Substitutions in a minibinder against a Cytophagales peptidyl-prolyl cis-trans isomerase

The starting design was a helical minibinder of 69 residues, set against a peptidyl-prolyl cis-trans isomerase from Cytophagales. All structures and binding effects described here were computed, not measured.

Target sequence: MIAEKNKVITISYRLLADDGESGMEFYEEVTSEQPFAFLFGQQYILPKLEEAIAGKEAGETFSVFIDFENGYGDYLEERRVIIPKANFKEEGKKNKDVLRVGNVIPMKDDQGNQMRGEIIKVDYMGVHMDFNPPLAGYDLQFDGKIESIREATSEEIEHGHAHGPGGHQH

Starting binder sequence: MTEIEKAKKILKDYLFESNLLTPPTVYKKLSNGPEEVRDALDIVIEEGFKEGKPPFDIFLELYFGIKVN

The two are predicted to dock like this:
Amino acid sequence: MIAEKNKVITISYRLLADDGESGMEFYEEVTSEQPFAFLFGQQYILPKLEEAIAGKEAGETFSVFIDFENGYGDYLEERRVIIPKANFKEEGKKNKDVLRVGNVIPMKDDQGNQMRGEIIKVDYMGVHMDFNPPLAGYDLQFDGKIESIREATSEEIEHGHAHGPGGHQH
Amino acid sequence: MTEIEKAKKILKDYLFESNLLTPPTVYKKLSNGPEEVRDALDIVIEEGFKEGKPPFDIFLELYFGIKVN
């Protein structure tokens, strides 16, 4: 049984990321104890990662380098904004450390859409926030293993996602 | 609020305190959540599937607030 369309794939992996300056550094891990399950061919993962997994069997390992163009894309300077410190006055009363560099702040736009900004620095101009997605501009290295492959049920195919064991009734 | 709007709110509230995630690990976190979160996830993914919006784009919008053309 191979990784292909209409299969539910379960993987574990370690992700390293490189911003072009620091070299590859650890970013995240999905362990074999709680692996990632997904319906193949439905864009749950990066296309280049899915390509590296395609046609492999359970128990096989994979190793793939993905440049930033094929990863999470370009870093966009227009997604960096400066927000007045006064806008954080109420949060600052609750958490004196709210403006710490590196803090990721959940925020809402005027339409109520949630977004996340990382604090890059705080200076005379205000709070410099970065609303790029994580790993924008980063080259990626995935090293992992296919933990299992199974046929997707007709219900999973119809609904477009994998169901856990507790979510299936017959 | 519509059923889909309620479902998205449930997912966003569950993710509010999360560390920075990637779209695949957003999905992983939601799929391992309590029943209410998993039910909301099913609603959001199914609606996206009917509209031809892939899961990666759904979670990019839901968690990061990035619109995909």

The binder's second helix lay against the target's Phe36, Tyr44, Ile45 and Tyr72, and its third faced target residues His159 to His161. Backbone hydrogen bonds ran from the first helix to the target's Arg116, from the fourth to Gln43, and from the tail to Gln114. This design was the initial lead, and each mutant was made from, and compared with, the current lead.

The first mutant, E46S, shortened a third-helix glutamate that rested against the target's His159. Predicted binding held steady. Serine still reached His159, and the binder's Asp42 gained hydrogen bonds to the target's His159 and His163. The glutamate's charge seemed dispensable, but the lead was unchanged.

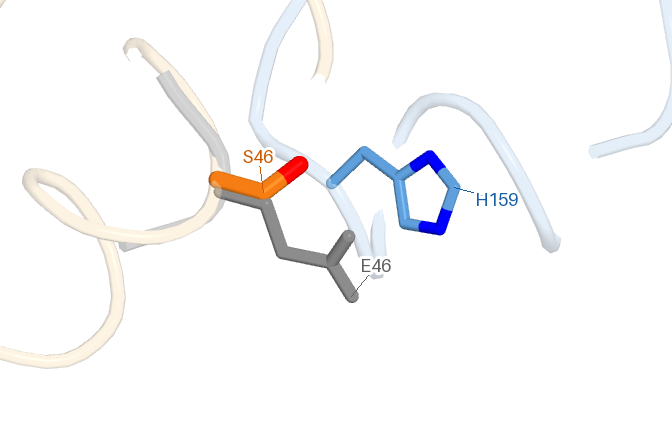
E46S beside the target's His159, with the old side chain in gray, the new one in orange and target residues in blue. Here and below, any dashes link polar atoms that lie close in one sampled model; the description keeps to bonds found in a majority of the models.

L62N replaced a fourth-helix leucine that only grazed the target's Gln114. Binding was predicted to deteriorate. Asparagine made no lasting target contact. So small a loss hardly explained the result; leucine may have supported the binder's own helix, which asparagine favors less.

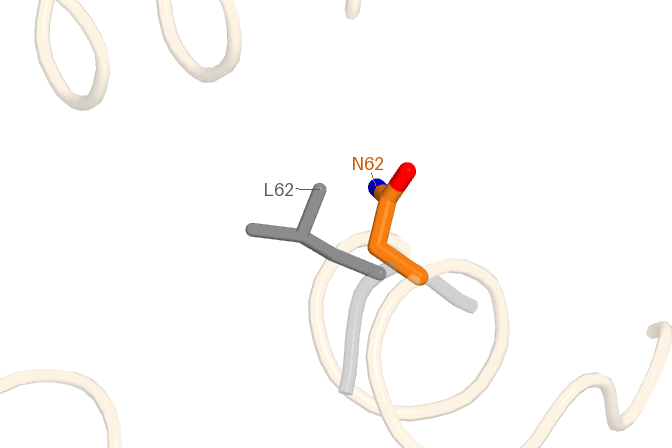
L62N, with no target residue near enough to be drawn.

E46L returned to the glutamate beside the target's His159. The modelled binder attached with about equal firmness. Leucine had no stable contact with the target, suggesting that the link from position 46 to His159 contributed little.

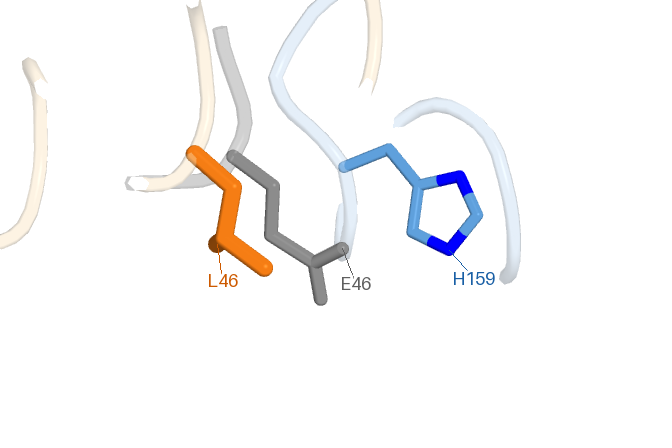
E46L and the target's His159.

P24D changed a proline early in the second helix that touched the target's Phe36 and Ile45. The predicted consequence was impaired binding. Aspartate kept Ile45 but lost Phe36. A carboxylate among nonpolar side chains probably paid for shedding water without finding a partner in return.

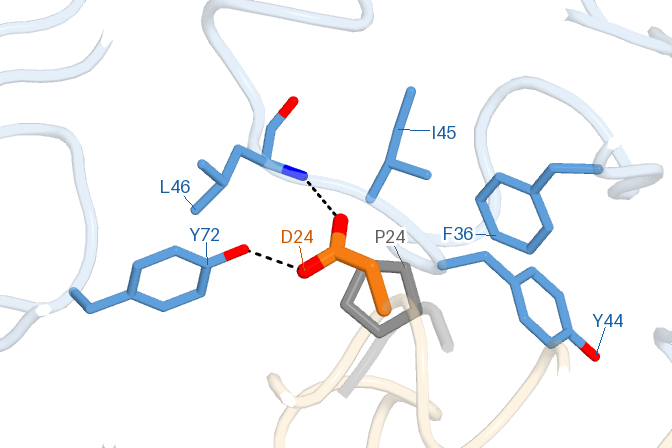
P24D with the target's Phe36, Tyr44, Ile45, Leu46 and Tyr72.

K12F replaced a first-helix lysine lying against the target's Gln114. The computed effect on binding was neutral. Phenylalanine touched the target's Pro106, Gln114 and Arg116, and its backbone hydrogen-bonded to Arg116. The binder's Thr22 also gained a hydrogen bond to the target's Glu28. These additions brought no evident benefit, and the substitution was not kept.

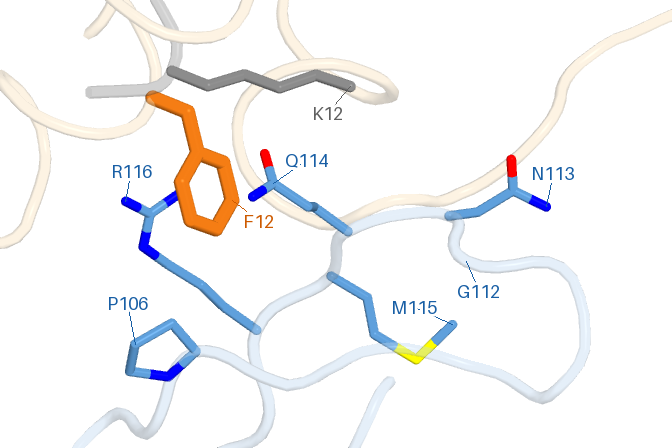
K12F with target residues including Pro106, Gln114 and Arg116.

T25L altered a second-helix threonine that brushed the target's Tyr13 and Glu28. This mutant ranked higher for predicted binding and became the current lead. Leucine settled against Glu28, the binder's Thr22 hydrogen-bonded to that same glutamate, and its Lys12 left the target's Gln114. Since the Thr22 bond had also appeared with K12F, the likelier explanations were leucine's closer fit against the glutamate and its greater preference for helices.

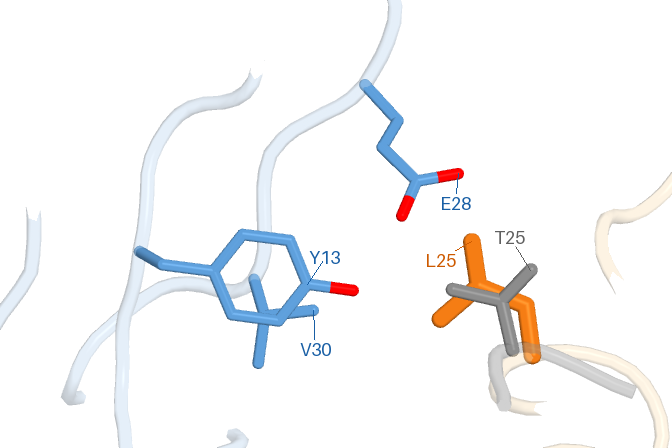
T25L with the target's Tyr13, Glu28 and Val30.

Y63F removed the hydroxyl from a fourth-helix tyrosine that leaned on the target's Arg116. The binder's predicted hold loosened greatly. The mutant could not be placed reliably on the target, so there were no new contacts to interpret. The hydroxyl may have mattered near the arginine or within the binder, but the cause remained uncertain.

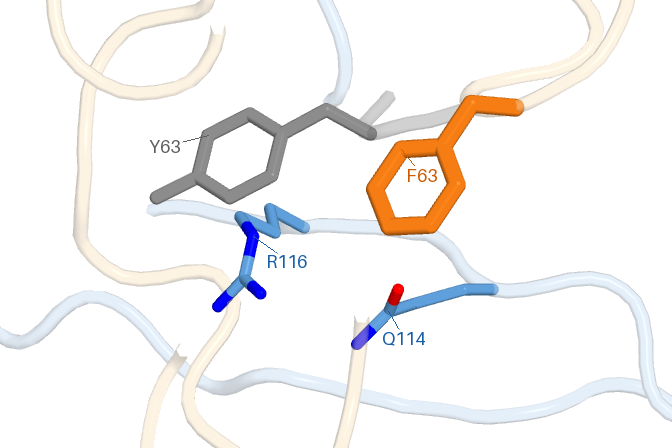
Y63F laid onto the earlier design's pose, with the target's Gln114 and Arg116.

L62R revisited Leu62, which had no persistent target contact in the current lead. Modelled binding declined. Arginine just reached the target's Gln114, while the binder's neighboring Tyr63 lost its contact with Arg116. With both asparagine and arginine unfavorable, a nonpolar side chain here plausibly helped organize this end of the binder.

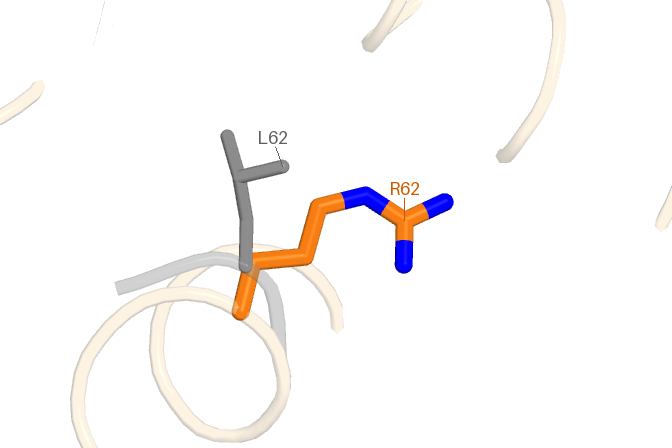
L62R, for which no target residue lies close enough to be shown.

F16E replaced a first-helix phenylalanine that contacted the target's Pro106 and hydrogen-bonded through its backbone to Arg116. The mutant was expected to attach about as firmly as the lead. Glutamate kept only a glancing contact with Arg116, while the binder's Pro55 picked up the target's Gln42 and Gln43. Either the ring contributed little or these gains offset its loss. Phe16 was retained.

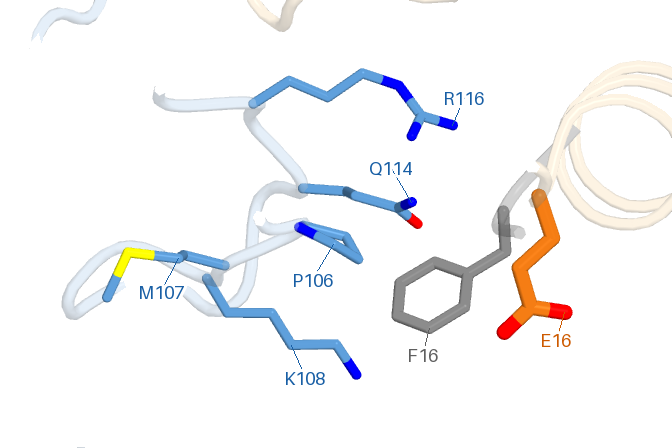
F16E with target residues including Pro106, Lys108 and Arg116.

P54Y changed the loop proline just before the fourth helix, which touched the target's Gln43. No net effect on binding was predicted. Tyrosine kept that contact, the binder's Pro55 again met the target's Gln42 and Gln43, and its Asp39 hydrogen-bonded to the target's His168. The site apparently had room for a large ring without rewarding it, and proline stayed.

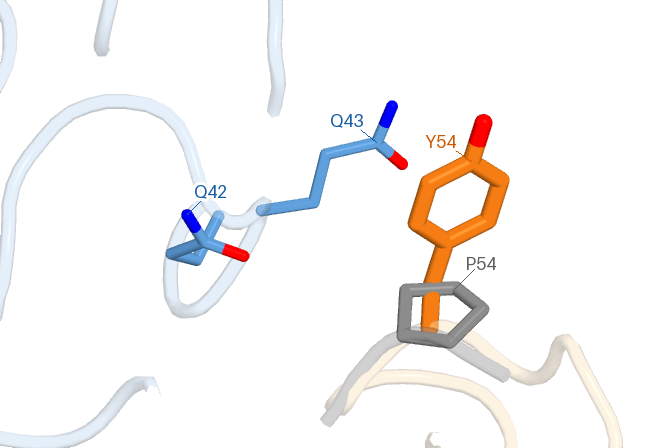
P54Y with the target's Gln42 and Gln43.

P24M replaced the second-helix proline, which in the current lead touched only the target's Phe36. The effect on predicted binding was a large improvement, and this mutant, still carrying T25L, took over as lead. Methionine reached the target's Tyr13, Phe36, Ile45 and Leu49. Nearby, the binder's Leu20 gave up the target's Val104 and Pro134, while its Leu21 engaged the target's Tyr27 and Pro134. The long, flexible, nonpolar side chain probably filled a hydrophobic pocket that proline was too short to occupy and aspartate too polar to suit.

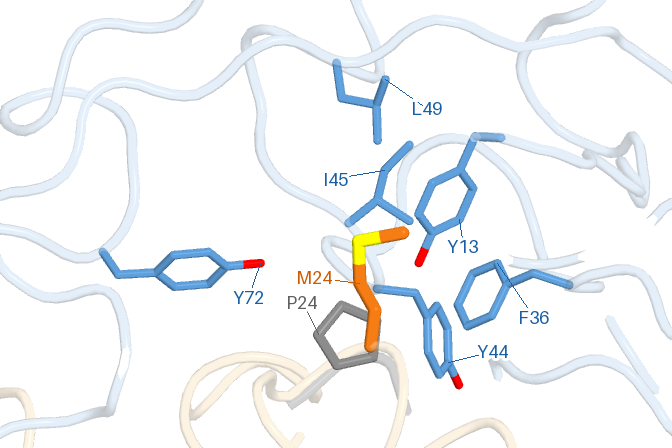
P24M with target residues including Tyr13, Phe36, Ile45 and Leu49.

G65S added a side chain to the tail glycine whose backbone hydrogen-bonded to that of the target's Gln114. Against the current lead, it ranked far lower for predicted binding. Serine lost that bond and scarcely met Gln114. The binder's Leu15 and Phe16 also lost their backbone bonds to the target's Arg116, and Phe16 left Pro106. New contacts from binder residues Pro55, Phe59 and Tyr63 did not compensate. Glycine may have allowed a backbone conformation or close approach that serine could not.

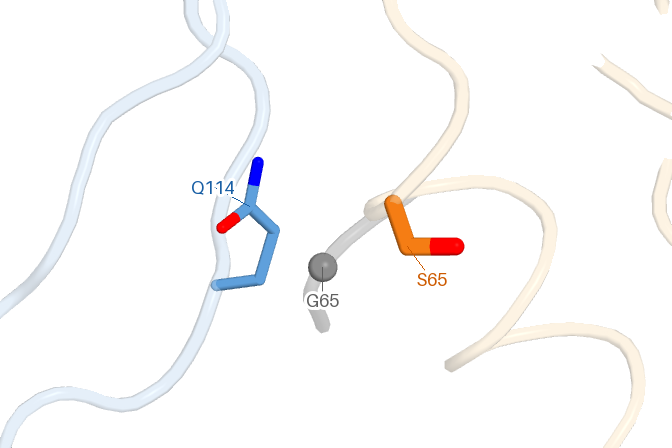
G65S and the target's Gln114, with the old binder laid onto the new pose.

F56R replaced a fourth-helix phenylalanine that sat against the target's Ile45, Leu46 and Tyr72 and shared a backbone hydrogen bond with Gln43. The modelled hold on the target stayed about the same. Arginine preserved the Gln43 bond and the Leu46 contact and hydrogen-bonded to the backbone of the target's Gly71; the binder's Met24 also reached the target's Phe142. The new polar contact may have balanced the lost aromatic packing. The lead kept phenylalanine.

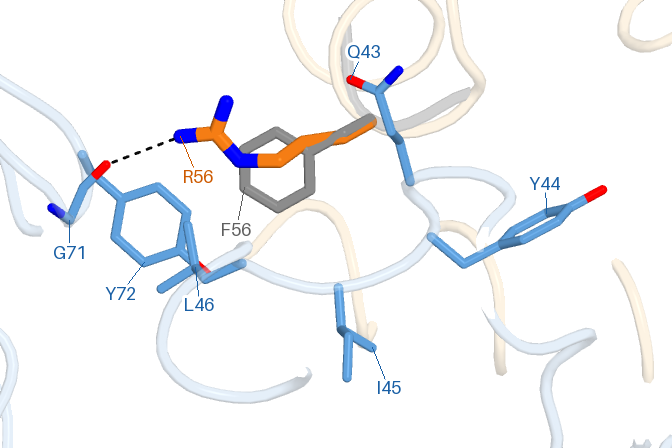
F56R with target residues including Gln43, Leu46, Gly71 and Tyr72.

L21H changed the leucine in the loop before the second helix, which contacted the target's Tyr27 and Pro134. Predicted binding deteriorated sharply. Histidine kept Tyr27 but traded Pro134 for Val104. The binder's Asn19 gained hydrogen bonds to the target's Asn103 and Val104, and its Pro23 met Pro134. However, binder residues Thr22, Gly65 and Ile66 lost their respective links to Tyr72, Gln114 and Arg79. The more polar ring seemed to reseat the loop and disturb the tail with it.

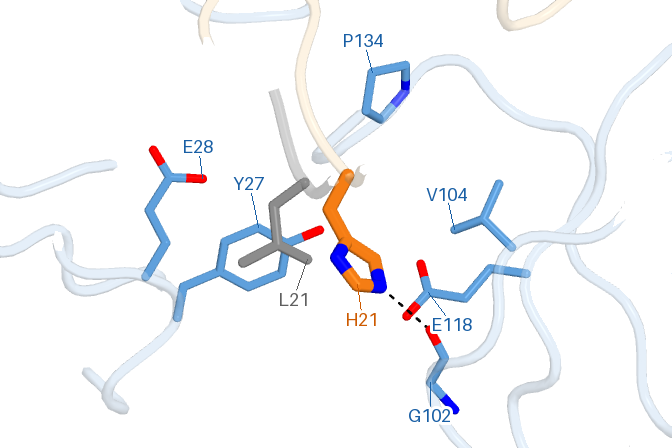
L21H with target residues including Tyr27, Val104 and Pro134.

E35K reversed the charge of a third-helix glutamate that had no regular contact with the target. The mutant was predicted to attach with much the same firmness and was not adopted. Lysine found no steady partner either, as would fit a position outside the interface.

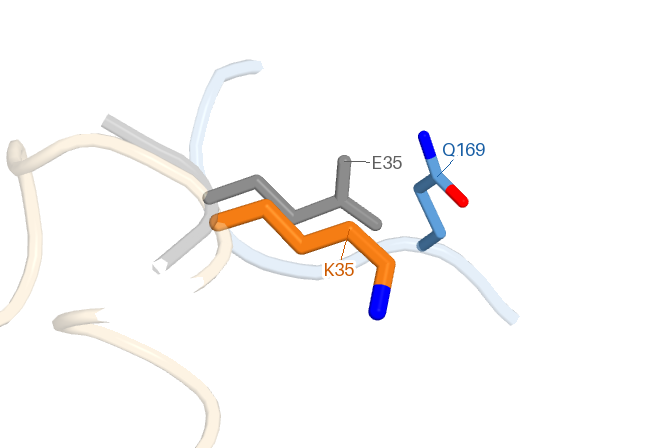
E35K and the target's Gln169.

M24Y replaced the methionine nestled among the target's Tyr13, Phe36, Ile45 and Leu49. What followed was a severe impairment of predicted binding. Tyrosine kept Phe36 and Ile45 and reached Phe142, but lost Tyr13 and Leu49, and the binder's Phe49 left the target's Gly160. Size alone was evidently insufficient: a rigid ring with a polar tip probably could not follow the pocket as methionine did.

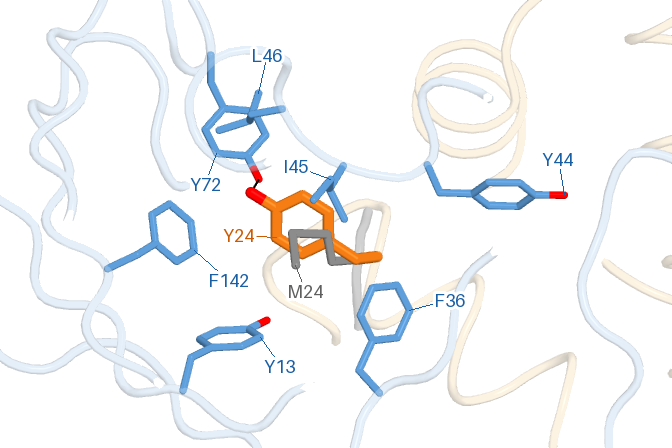
M24Y with target residues including Tyr13, Phe36, Ile45 and Phe142.

The best design overall was P24M/T25L. It ranked far above the starting design for predicted binding, and its interface was modelled with confidence.

Final binder sequence: MTEIEKAKKILKDYLFESNLLTPMLVYKKLSNGPEEVRDALDIVIEEGFKEGKPPFDIFLELYFGIKVN

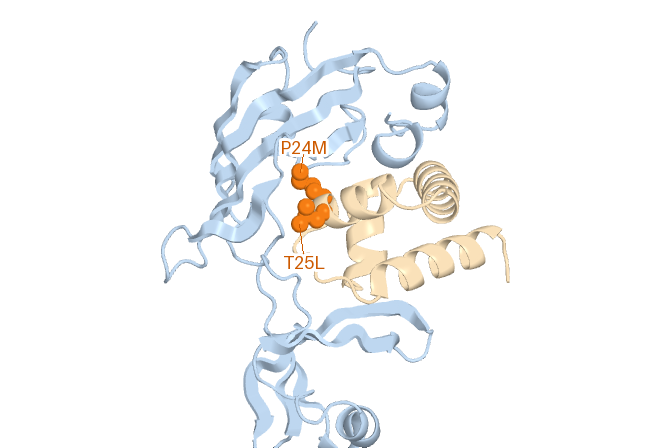
The final complex, with the target in pale blue, the binder in pale orange and the side chains changed by P24M/T25L as orange spheres.

For this target, the predictions favored a flexible, nonpolar side chain at binder position 24, with methionine reaching the pocket formed by the target's Tyr13, Phe36, Ile45 and Leu49. They also favored leucine at 25, against the target's Glu28, and leucine at 21, against its Tyr27 and Pro134. At the binder's far end, they favored keeping Tyr63 beside the target's Arg116, Gly65 for its backbone bond to Gln114, and Leu62 despite its lack of steady contact. The binder's Tyr27 and Lys28 also held their places by the target's Phe36, though neither was varied.

Binder positions 12, 16, 35, 46, 54 and 56 tolerated the substitutions tried, with no predicted gain even where new contacts appeared. The changes to avoid, by these predictions, were aspartate or tyrosine at 24, histidine at 21, polar or charged replacements at 62, loss of the hydroxyl at 63, and even a side chain as small as serine at 65.